The target is a protein-tyrosine-phosphatase from Bacteroidales, possibly a single domain of it. The binding site is a patch of helices and adjoining loops.

Target sequence: MKIVFVCTGNASRSAAAEVVLKKMVANNDIDGIEVASCGTKVPDGLDREDVMCRIAYEHGYQMGGKAIPMNEELLNSADLIIVMTEHHRNEVTCLLKYDHWDRIVRFNDYCFGESIDLPDPHYQTEYVYRTSFDTIERGCAEIIKKLQQ

Starting minibinder, 83 residues: SLTRPDRIFLAMFAFLDRLIEETEKRRESPEYKDDGLHVFWRAFAMLENLEEYLEKHPSEQMKREREEAKERYERKYREVLGQ

Backbone model:
Amino acid sequence: MKIVFVCTGNASRSAAAEVVLKKMVANNDIDGIEVASCGTKVPDGLDREDVMCRIAYEHGYQMGGKAIPMNEELLNSADLIIVMTEHHRNEVTCLLKYDHWDRIVRFNDYCFGESIDLPDPHYQTEYVYRTSFDTIERGCAEIIKKLQQ
Amino acid sequence: SLTRPDRIFLAMFAFLDRLIEETEKRRESPEYKDDGLHVFWRAFAMLENLEEYLEKHPSEQMKREREEAKERYERKYREVLGQ
Repeated sequence: MKIVFVCTGNASRSAAAEVVLKKMVANNDIDGIEVASCGTKVPDGLDREDVMCRIAYEHGYQMGGKAIPMNEELLNSADLIIVMTEHHRNEVTCLLKYDHWDRIVRFNDYCFGESIDLPDPHYQTEYVYRTSFDTIERGCAEIIKKLQQ
Repeated sequence: SLTRPDRIFLAMFAFLDRLIEETEKRRESPEYKDDGLHVFWRAFAMLENLEEYLEKHPSEQMKREREEAKERYERKYREVLGQ
């Protein structure tokens, strides 16, 4: 089963979700789970954002490297695509084959049953980044529960 | 009436139209052209997707919608390349 997280830049939200879920999958001995992430609009050479990488490190995760732009091959290979916002859903839908559209879920809806976006922390205070990361950790714990059912 | 996939295709054409228009408004710098091209690649992928859908789910209305969207996106794409 391949799970792909999607946000705009793949520098904060989706990159954090990837590393968090990867570690939780390993810690819970869940077999057959592959996790990746990408961005809907990634400038060439964009690094994953230092503030979120540091927050992830403080919580025991390894996050870094270059942001990855979304592409048709990556998206269509995914069994589950977790977007952060409805705008991301629209952007992914354009590149996803029509018979794969049911694979798209929104993070807060899928994890918590809440019909709201996960806000972009970019250009905000460190407190906003930490709140975003805490939400991502709680959401990934809910994903683990779904994978164990 | 329209099926659920029909409604999603139409909603995506409306989304792509708006996204193309927004990209055109921000085309004051040469650097922005690459971003504009990515929007058209998404539009063309959607047209191919609808063509595949129509092979299995024939619809004269959606075939017409596809033809109109294709003409619109190809014309705007040529305008970008011609600048």

The site includes the target's His87, Asn90, Glu91, Thr93 through Tyr98, and Trp101, plus a loop carrying Thr40 and Lys41. The binder faces it with helices 1 and 2. All structures and binding effects here are computed predictions, not measurements. Each mutant is built on the current lead, initially the starting design.

## Mutant 1: M12H

Once M12H is made, the binder is predicted to grip more loosely than the current lead. Met12, on helix 1, rests against target Asn90 and Thr93. Histidine keeps both contacts and adds a hydrogen bond to Asn90, so the loss may reflect a preference for a flexible, nonpolar side chain.

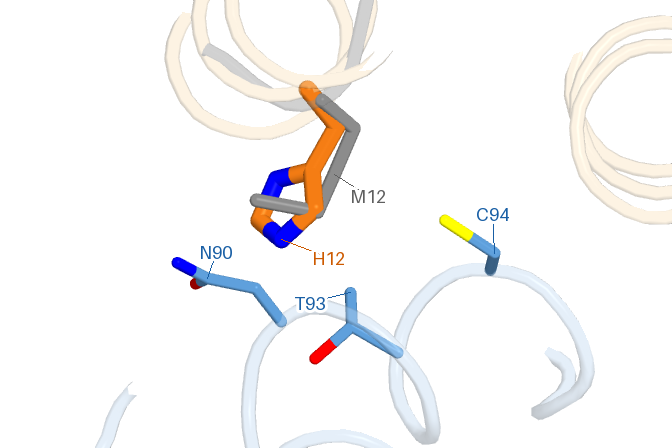
M12H beside target Asn90, Thr93 and Cys94, with the old side chain gray, the new one orange and target residues blue. Here and below, any dashes link polar atoms that lie close in one sampled model; a bond that most other predictions lack is treated as absent in the text.

## Mutant 2: D35I and Y53E

Modelling suggests that D35I with Y53E severely hinders recognition, leaving no reliable bound arrangement. On helix 2, Asp35 has no steady partner, while Tyr53 lies against target Tyr98. Losing that aromatic contact is the likelier cause, though the mutations are not separated.

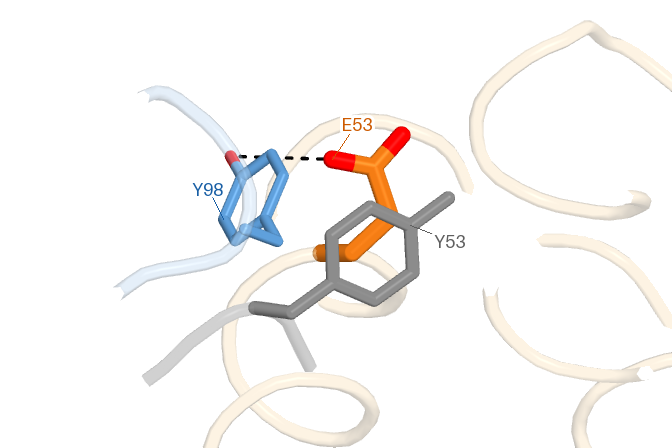
Y53E beside target Tyr98.

## Mutant 3: F9N

One would expect the F9N mutant to bind far more weakly than the current lead. Phe9, on helix 1, nestles against target Tyr98 and Trp101. With asparagine the binder cannot be placed confidently, probably because a small amide cannot cover those rings.

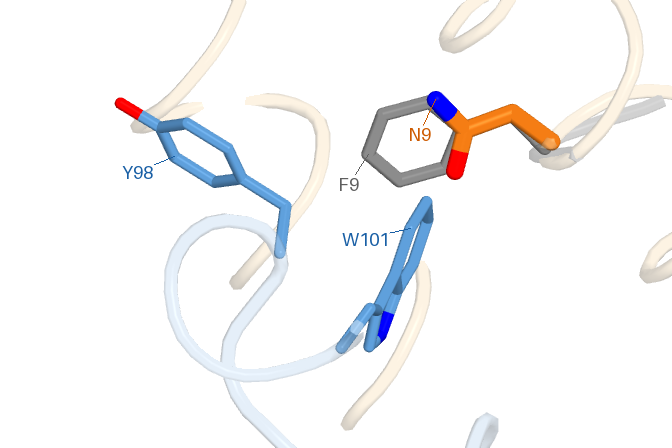
F9N laid onto the earlier design's pose, with target Tyr98 and Trp101.

## Mutant 4: F15L and K56H

Predicted affinity after F15L and K56H stands far below the current lead's. Phe15, on helix 1, spans target His87, Asn90, Glu91 and Cys94, whereas leucine reaches only Asn90. Binder position 56 grazes target Tyr98 either way, so the lost ring probably matters more. The binder's Leu16 also leaves target Cys94, and its Glu52 trades a salt bridge with Lys97 for contact with Tyr98.

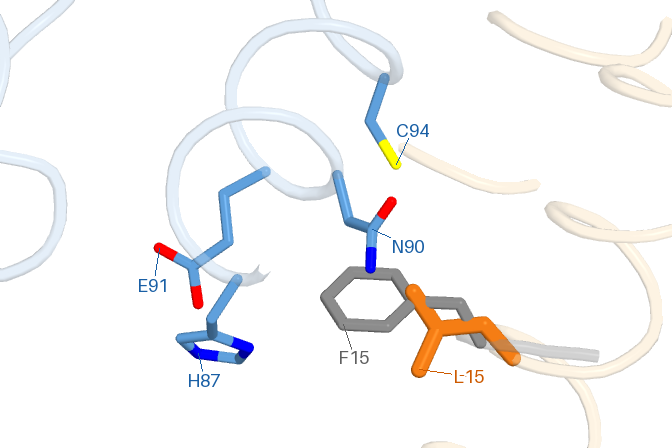
F15L with target His87, Asn90, Glu91 and Cys94.

## Mutant 5: F9V and M12L

With F9V and M12L in place, the binder is expected to hold on much more loosely, and no convincing complex forms. Both replacements are nonpolar, so greasiness alone seems insufficient. Valine may be too short for target Tyr98 and Trp101, but leucine could share the blame.

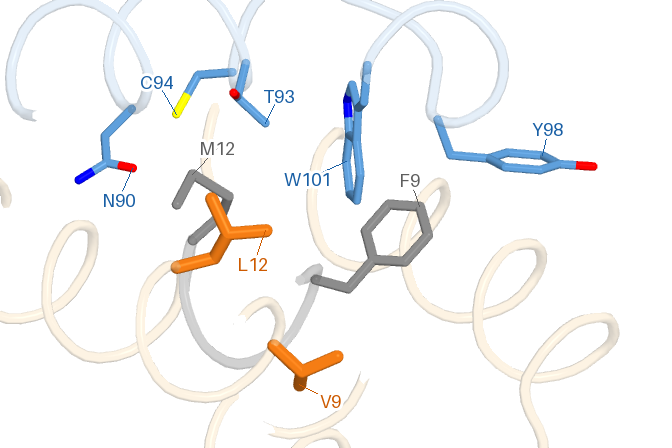
F9V and M12L with target Asn90, Thr93, Cys94, Tyr98 and Trp101.

## Mutant 6: M12R

The model suggests that M12R greatly impairs recognition. Like histidine, arginine keeps methionine's contacts with target Asn90 and Thr93 and hydrogen bonds to Asn90. The contacts don't explain the drop, though partly burying a charge may be costly.

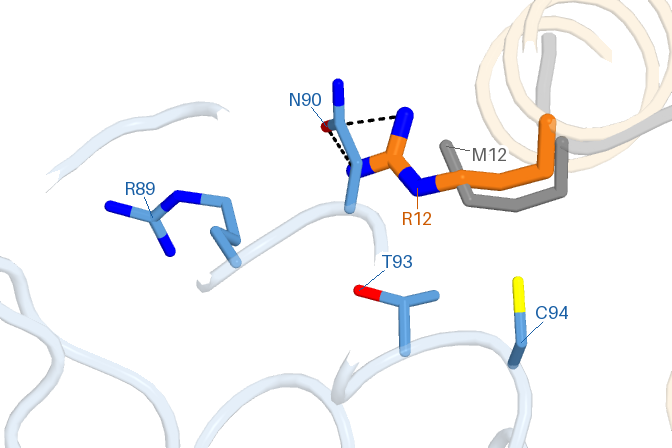
M12R with target Arg89, Asn90, Thr93 and Cys94.

## Mutant 7: M46L

You would expect M46L to bind more tightly than the current lead. Met46, on helix 2, touches target Cys94 and Trp101, while leucine only brushes Cys94. However, binder Met12 now reaches Cys94, and binder Asp34 meets target Lys41, so the shorter side chain perhaps lets the helices settle better. M46L is carried forward.

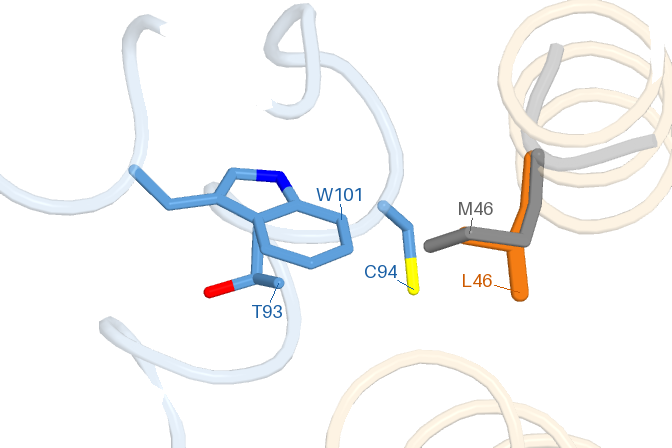
M46L with target Thr93, Cys94 and Trp101.

## Mutant 8: I8T

Computed affinity after I8T is about level with the current lead's. At this helix 1 position, isoleucine and threonine both lean on target Trp101, suggesting that the contact tolerates a smaller, more polar residue. The lead keeps Ile8.

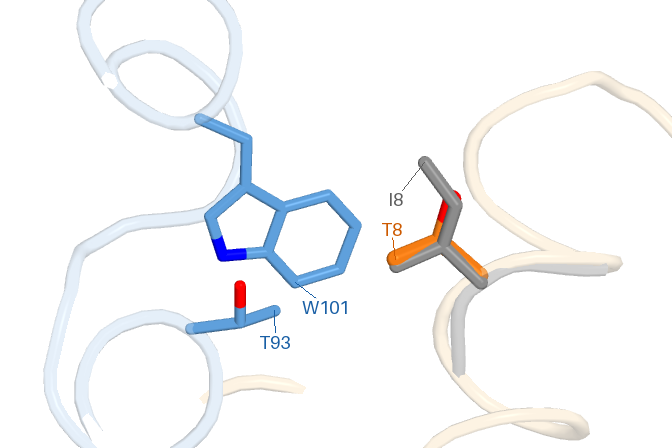
I8T with target Thr93 and Trp101.

## Mutant 9: N49F and K56R

Once N49F and K56R are made, the predicted grip is far looser, with no dependable placement. Asn49, on helix 2, hydrogen bonds to the backbone of target Leu96 and Tyr98, which a phenyl ring cannot do. That probably outweighs changing binder Lys56, which only skims Tyr98.

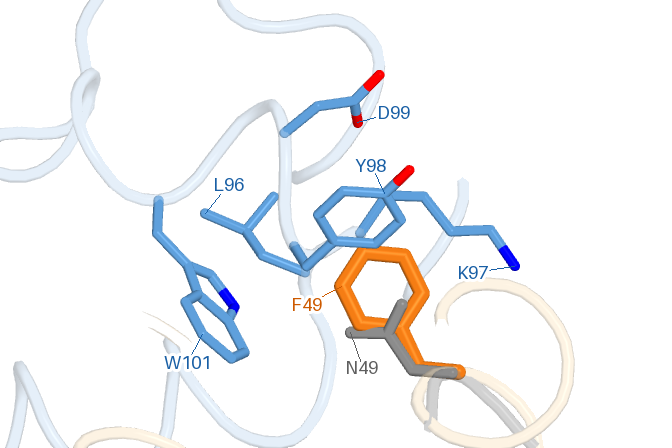
N49F laid onto the earlier design's pose, with target Leu96, Lys97, Tyr98, Asp99 and Trp101.

## Mutant 10: L46Y and H57R

Modelling indicates that L46Y with H57R badly hinders recognition, leaving the binder's position uncertain. In the lead, Leu46 lightly touches target Cys94, and the binder's loop residue His57 grazes target Tyr98. A bulky tyrosine might wedge the surfaces apart, but its effect is not isolated.

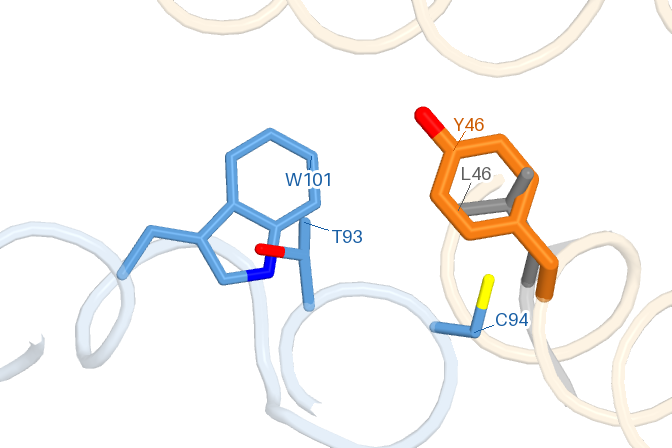
L46Y with target Thr93, Cys94 and Trp101.

## Mutant 11: Y53I

One would expect Y53I to bind much more weakly than the current lead. Without binder Tyr53 against target Tyr98, no trustworthy complex emerges. Since even a hydrophobic replacement fares poorly, the broad, flat ring appears to matter, consistent with mutant 2.

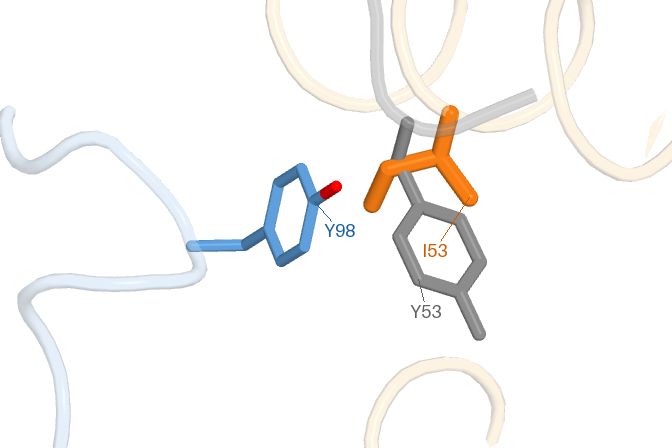
Y53I beside target Tyr98.

## Mutant 12: M12Q and F15H

Modelled affinity after M12Q and F15H falls far below the current lead's. Glutamine hydrogen bonds to the target's Cys94 backbone but leaves Asn90; histidine bonds to target Glu91 but leaves His87 and Cys94. Links from binder Asp34 and Arg42 to the target's Thr40–Lys41 loop also vanish. The new polar bonds apparently cannot repay these losses.

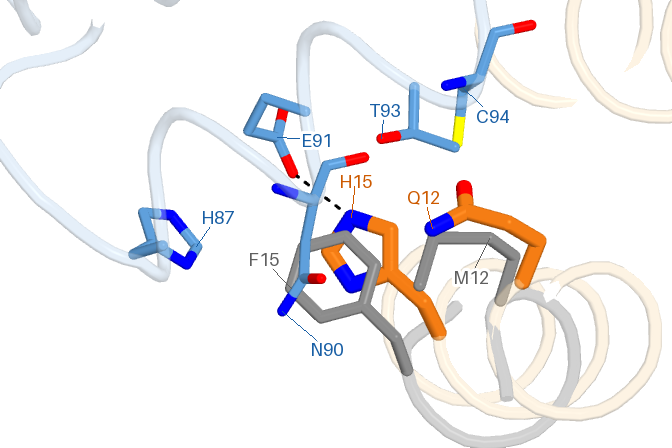
M12Q and F15H with target His87, Asn90, Glu91, Thr93 and Cys94.

## Mutant 13: G36M

With G36M, the binder is predicted to grip more tightly than the current lead. Neither residue makes steady target contact, so the effect looks indirect, perhaps because methionine stabilizes helix 2 better than glycine. Binder Asp35 takes over from Asp34 in a salt bridge to target Lys41, while binder Trp41 and Arg42 pick up target Leu95 and Cys94, respectively. G36M is kept.

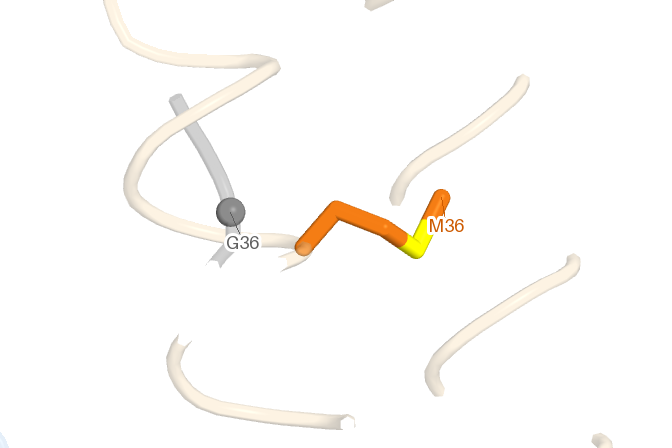
G36M, with no target residue close enough to draw.

## Mutant 14: H38Y and R42L

The model suggests that H38Y with R42L enhances recognition. On helix 2, His38 has no steady partner, but tyrosine lies against target Thr40, Lys41 and Met70 and hydrogen bonds to Glu91. Leucine gives up arginine's salt bridge to Glu91 and bond to the Thr40 backbone, and sits against Glu91, Cys94 and Leu95. Broader packing plausibly outweighs the lost charge pair, though neither mutation can be credited alone. Both join the lead.

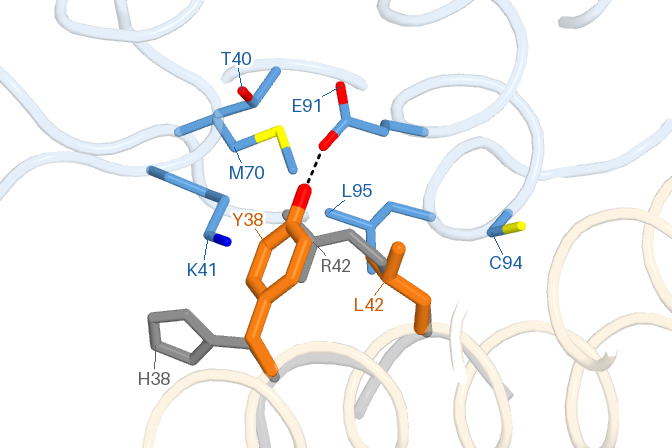
H38Y and R42L with target Thr40, Lys41, Met70, Glu91, Cys94 and Leu95.

## Mutant 15: E52D

You would expect E52D to bind about as tightly as the current lead. Glu52, on helix 2, forms a salt bridge with target Lys97; the shorter aspartate merely brushes Tyr98, and binder Phe15 loses touch with target Cys94. The bridge seems to contribute little, perhaps because water competes for it. Glu52 stays.

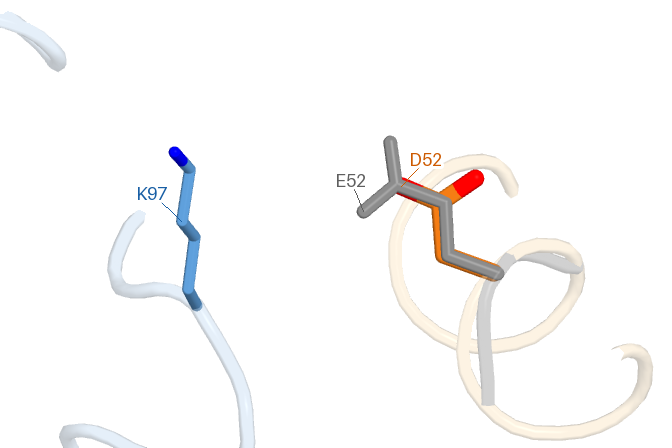
E52D beside target Lys97.

## Mutant 16: I8M

Predicted affinity after I8M roughly matches the current lead's. Methionine retains the contact with target Trp101 and extends to Thr93 without evident benefit, again suggesting a permissive position. The mutation is not kept.

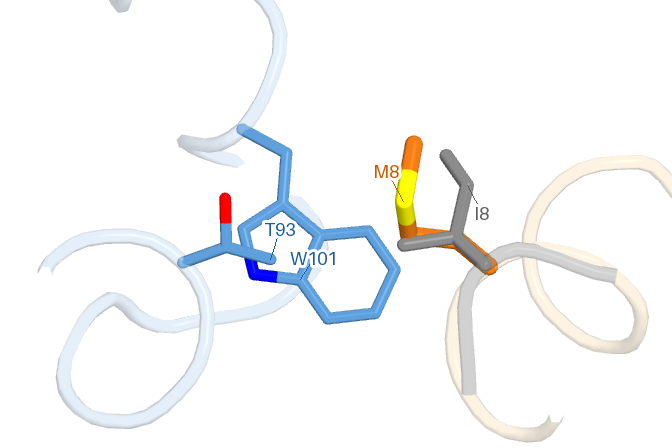
I8M with target Thr93 and Trp101.

## Mutant 17: Y38F

Once Y38F is made, the modelled grip is about as tight as before. Phenylalanine lies against target Thr40, Met70 and Glu91 but loses the Glu91 hydrogen bond and Lys41 contact, while binder Phe15 slips off target Cys94. The hydroxyl thus looks dispensable. The lead retains Tyr38.

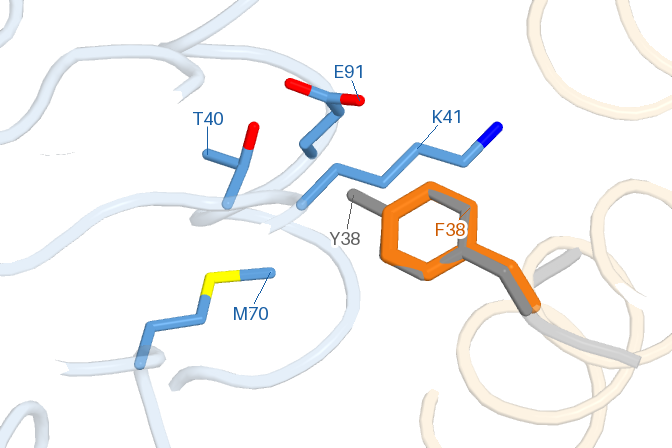
Y38F with target Thr40, Lys41, Met70 and Glu91.

## Mutant 18: E52D and K56R

Modelling suggests that E52D with K56R hardly affects recognition. The bridge to target Lys97 disappears again, and arginine, like lysine, only skims target Tyr98. This also points to N49F as the likely problem in mutant 9. Neither mutation is adopted.

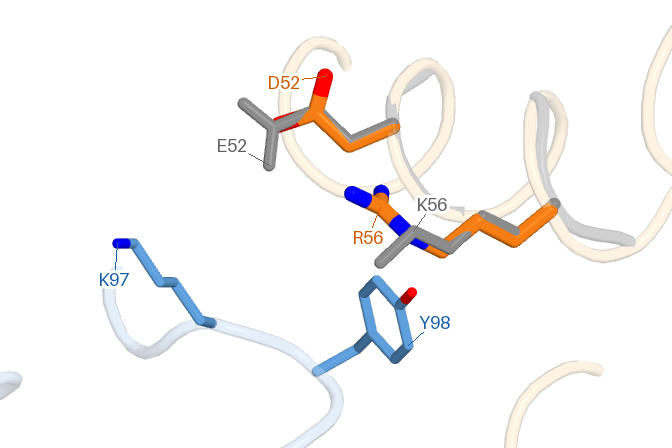
E52D and K56R with target Lys97 and Tyr98.

## What this target wants

The best design combines G36M, H38Y, R42L and M46L. It has a confidently modelled interface and is predicted to bind far better than the start.

Final sequence: SLTRPDRIFLAMFAFLDRLIEETEKRRESPEYKDDMLYVFWLAFALLENLEEYLEKHPSEQMKREREEAKERYERKYREVLGQ

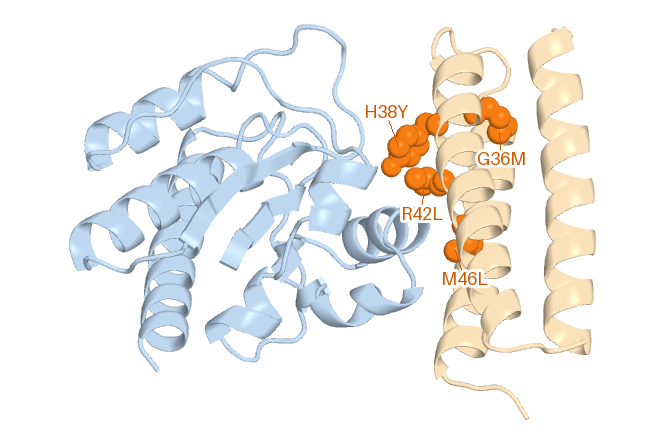
The final complex, with the target pale blue, the binder pale orange and side chains that differ from the start as orange spheres.

The predictions favor aromatic rings at binder positions 9 and 53, against target Tyr98 and, for Phe9, Trp101. They probably also favor Phe15 across the target's His87–Cys94 stretch, and Asn49 for its hydrogen bonds to the target backbone. Among the residues tried, the binder does best with methionine at 12, compact leucine at 46, helix-friendly methionine at 36, and an aromatic at 38 paired with leucine at 42.

Binder positions 8, 52 and 56 appear to tolerate modest changes. The predictions argue against shrinking the key aromatics, putting polar or charged residues at 12 even when they add a hydrogen bond, and, less certainly, adding bulk at 46 or 49.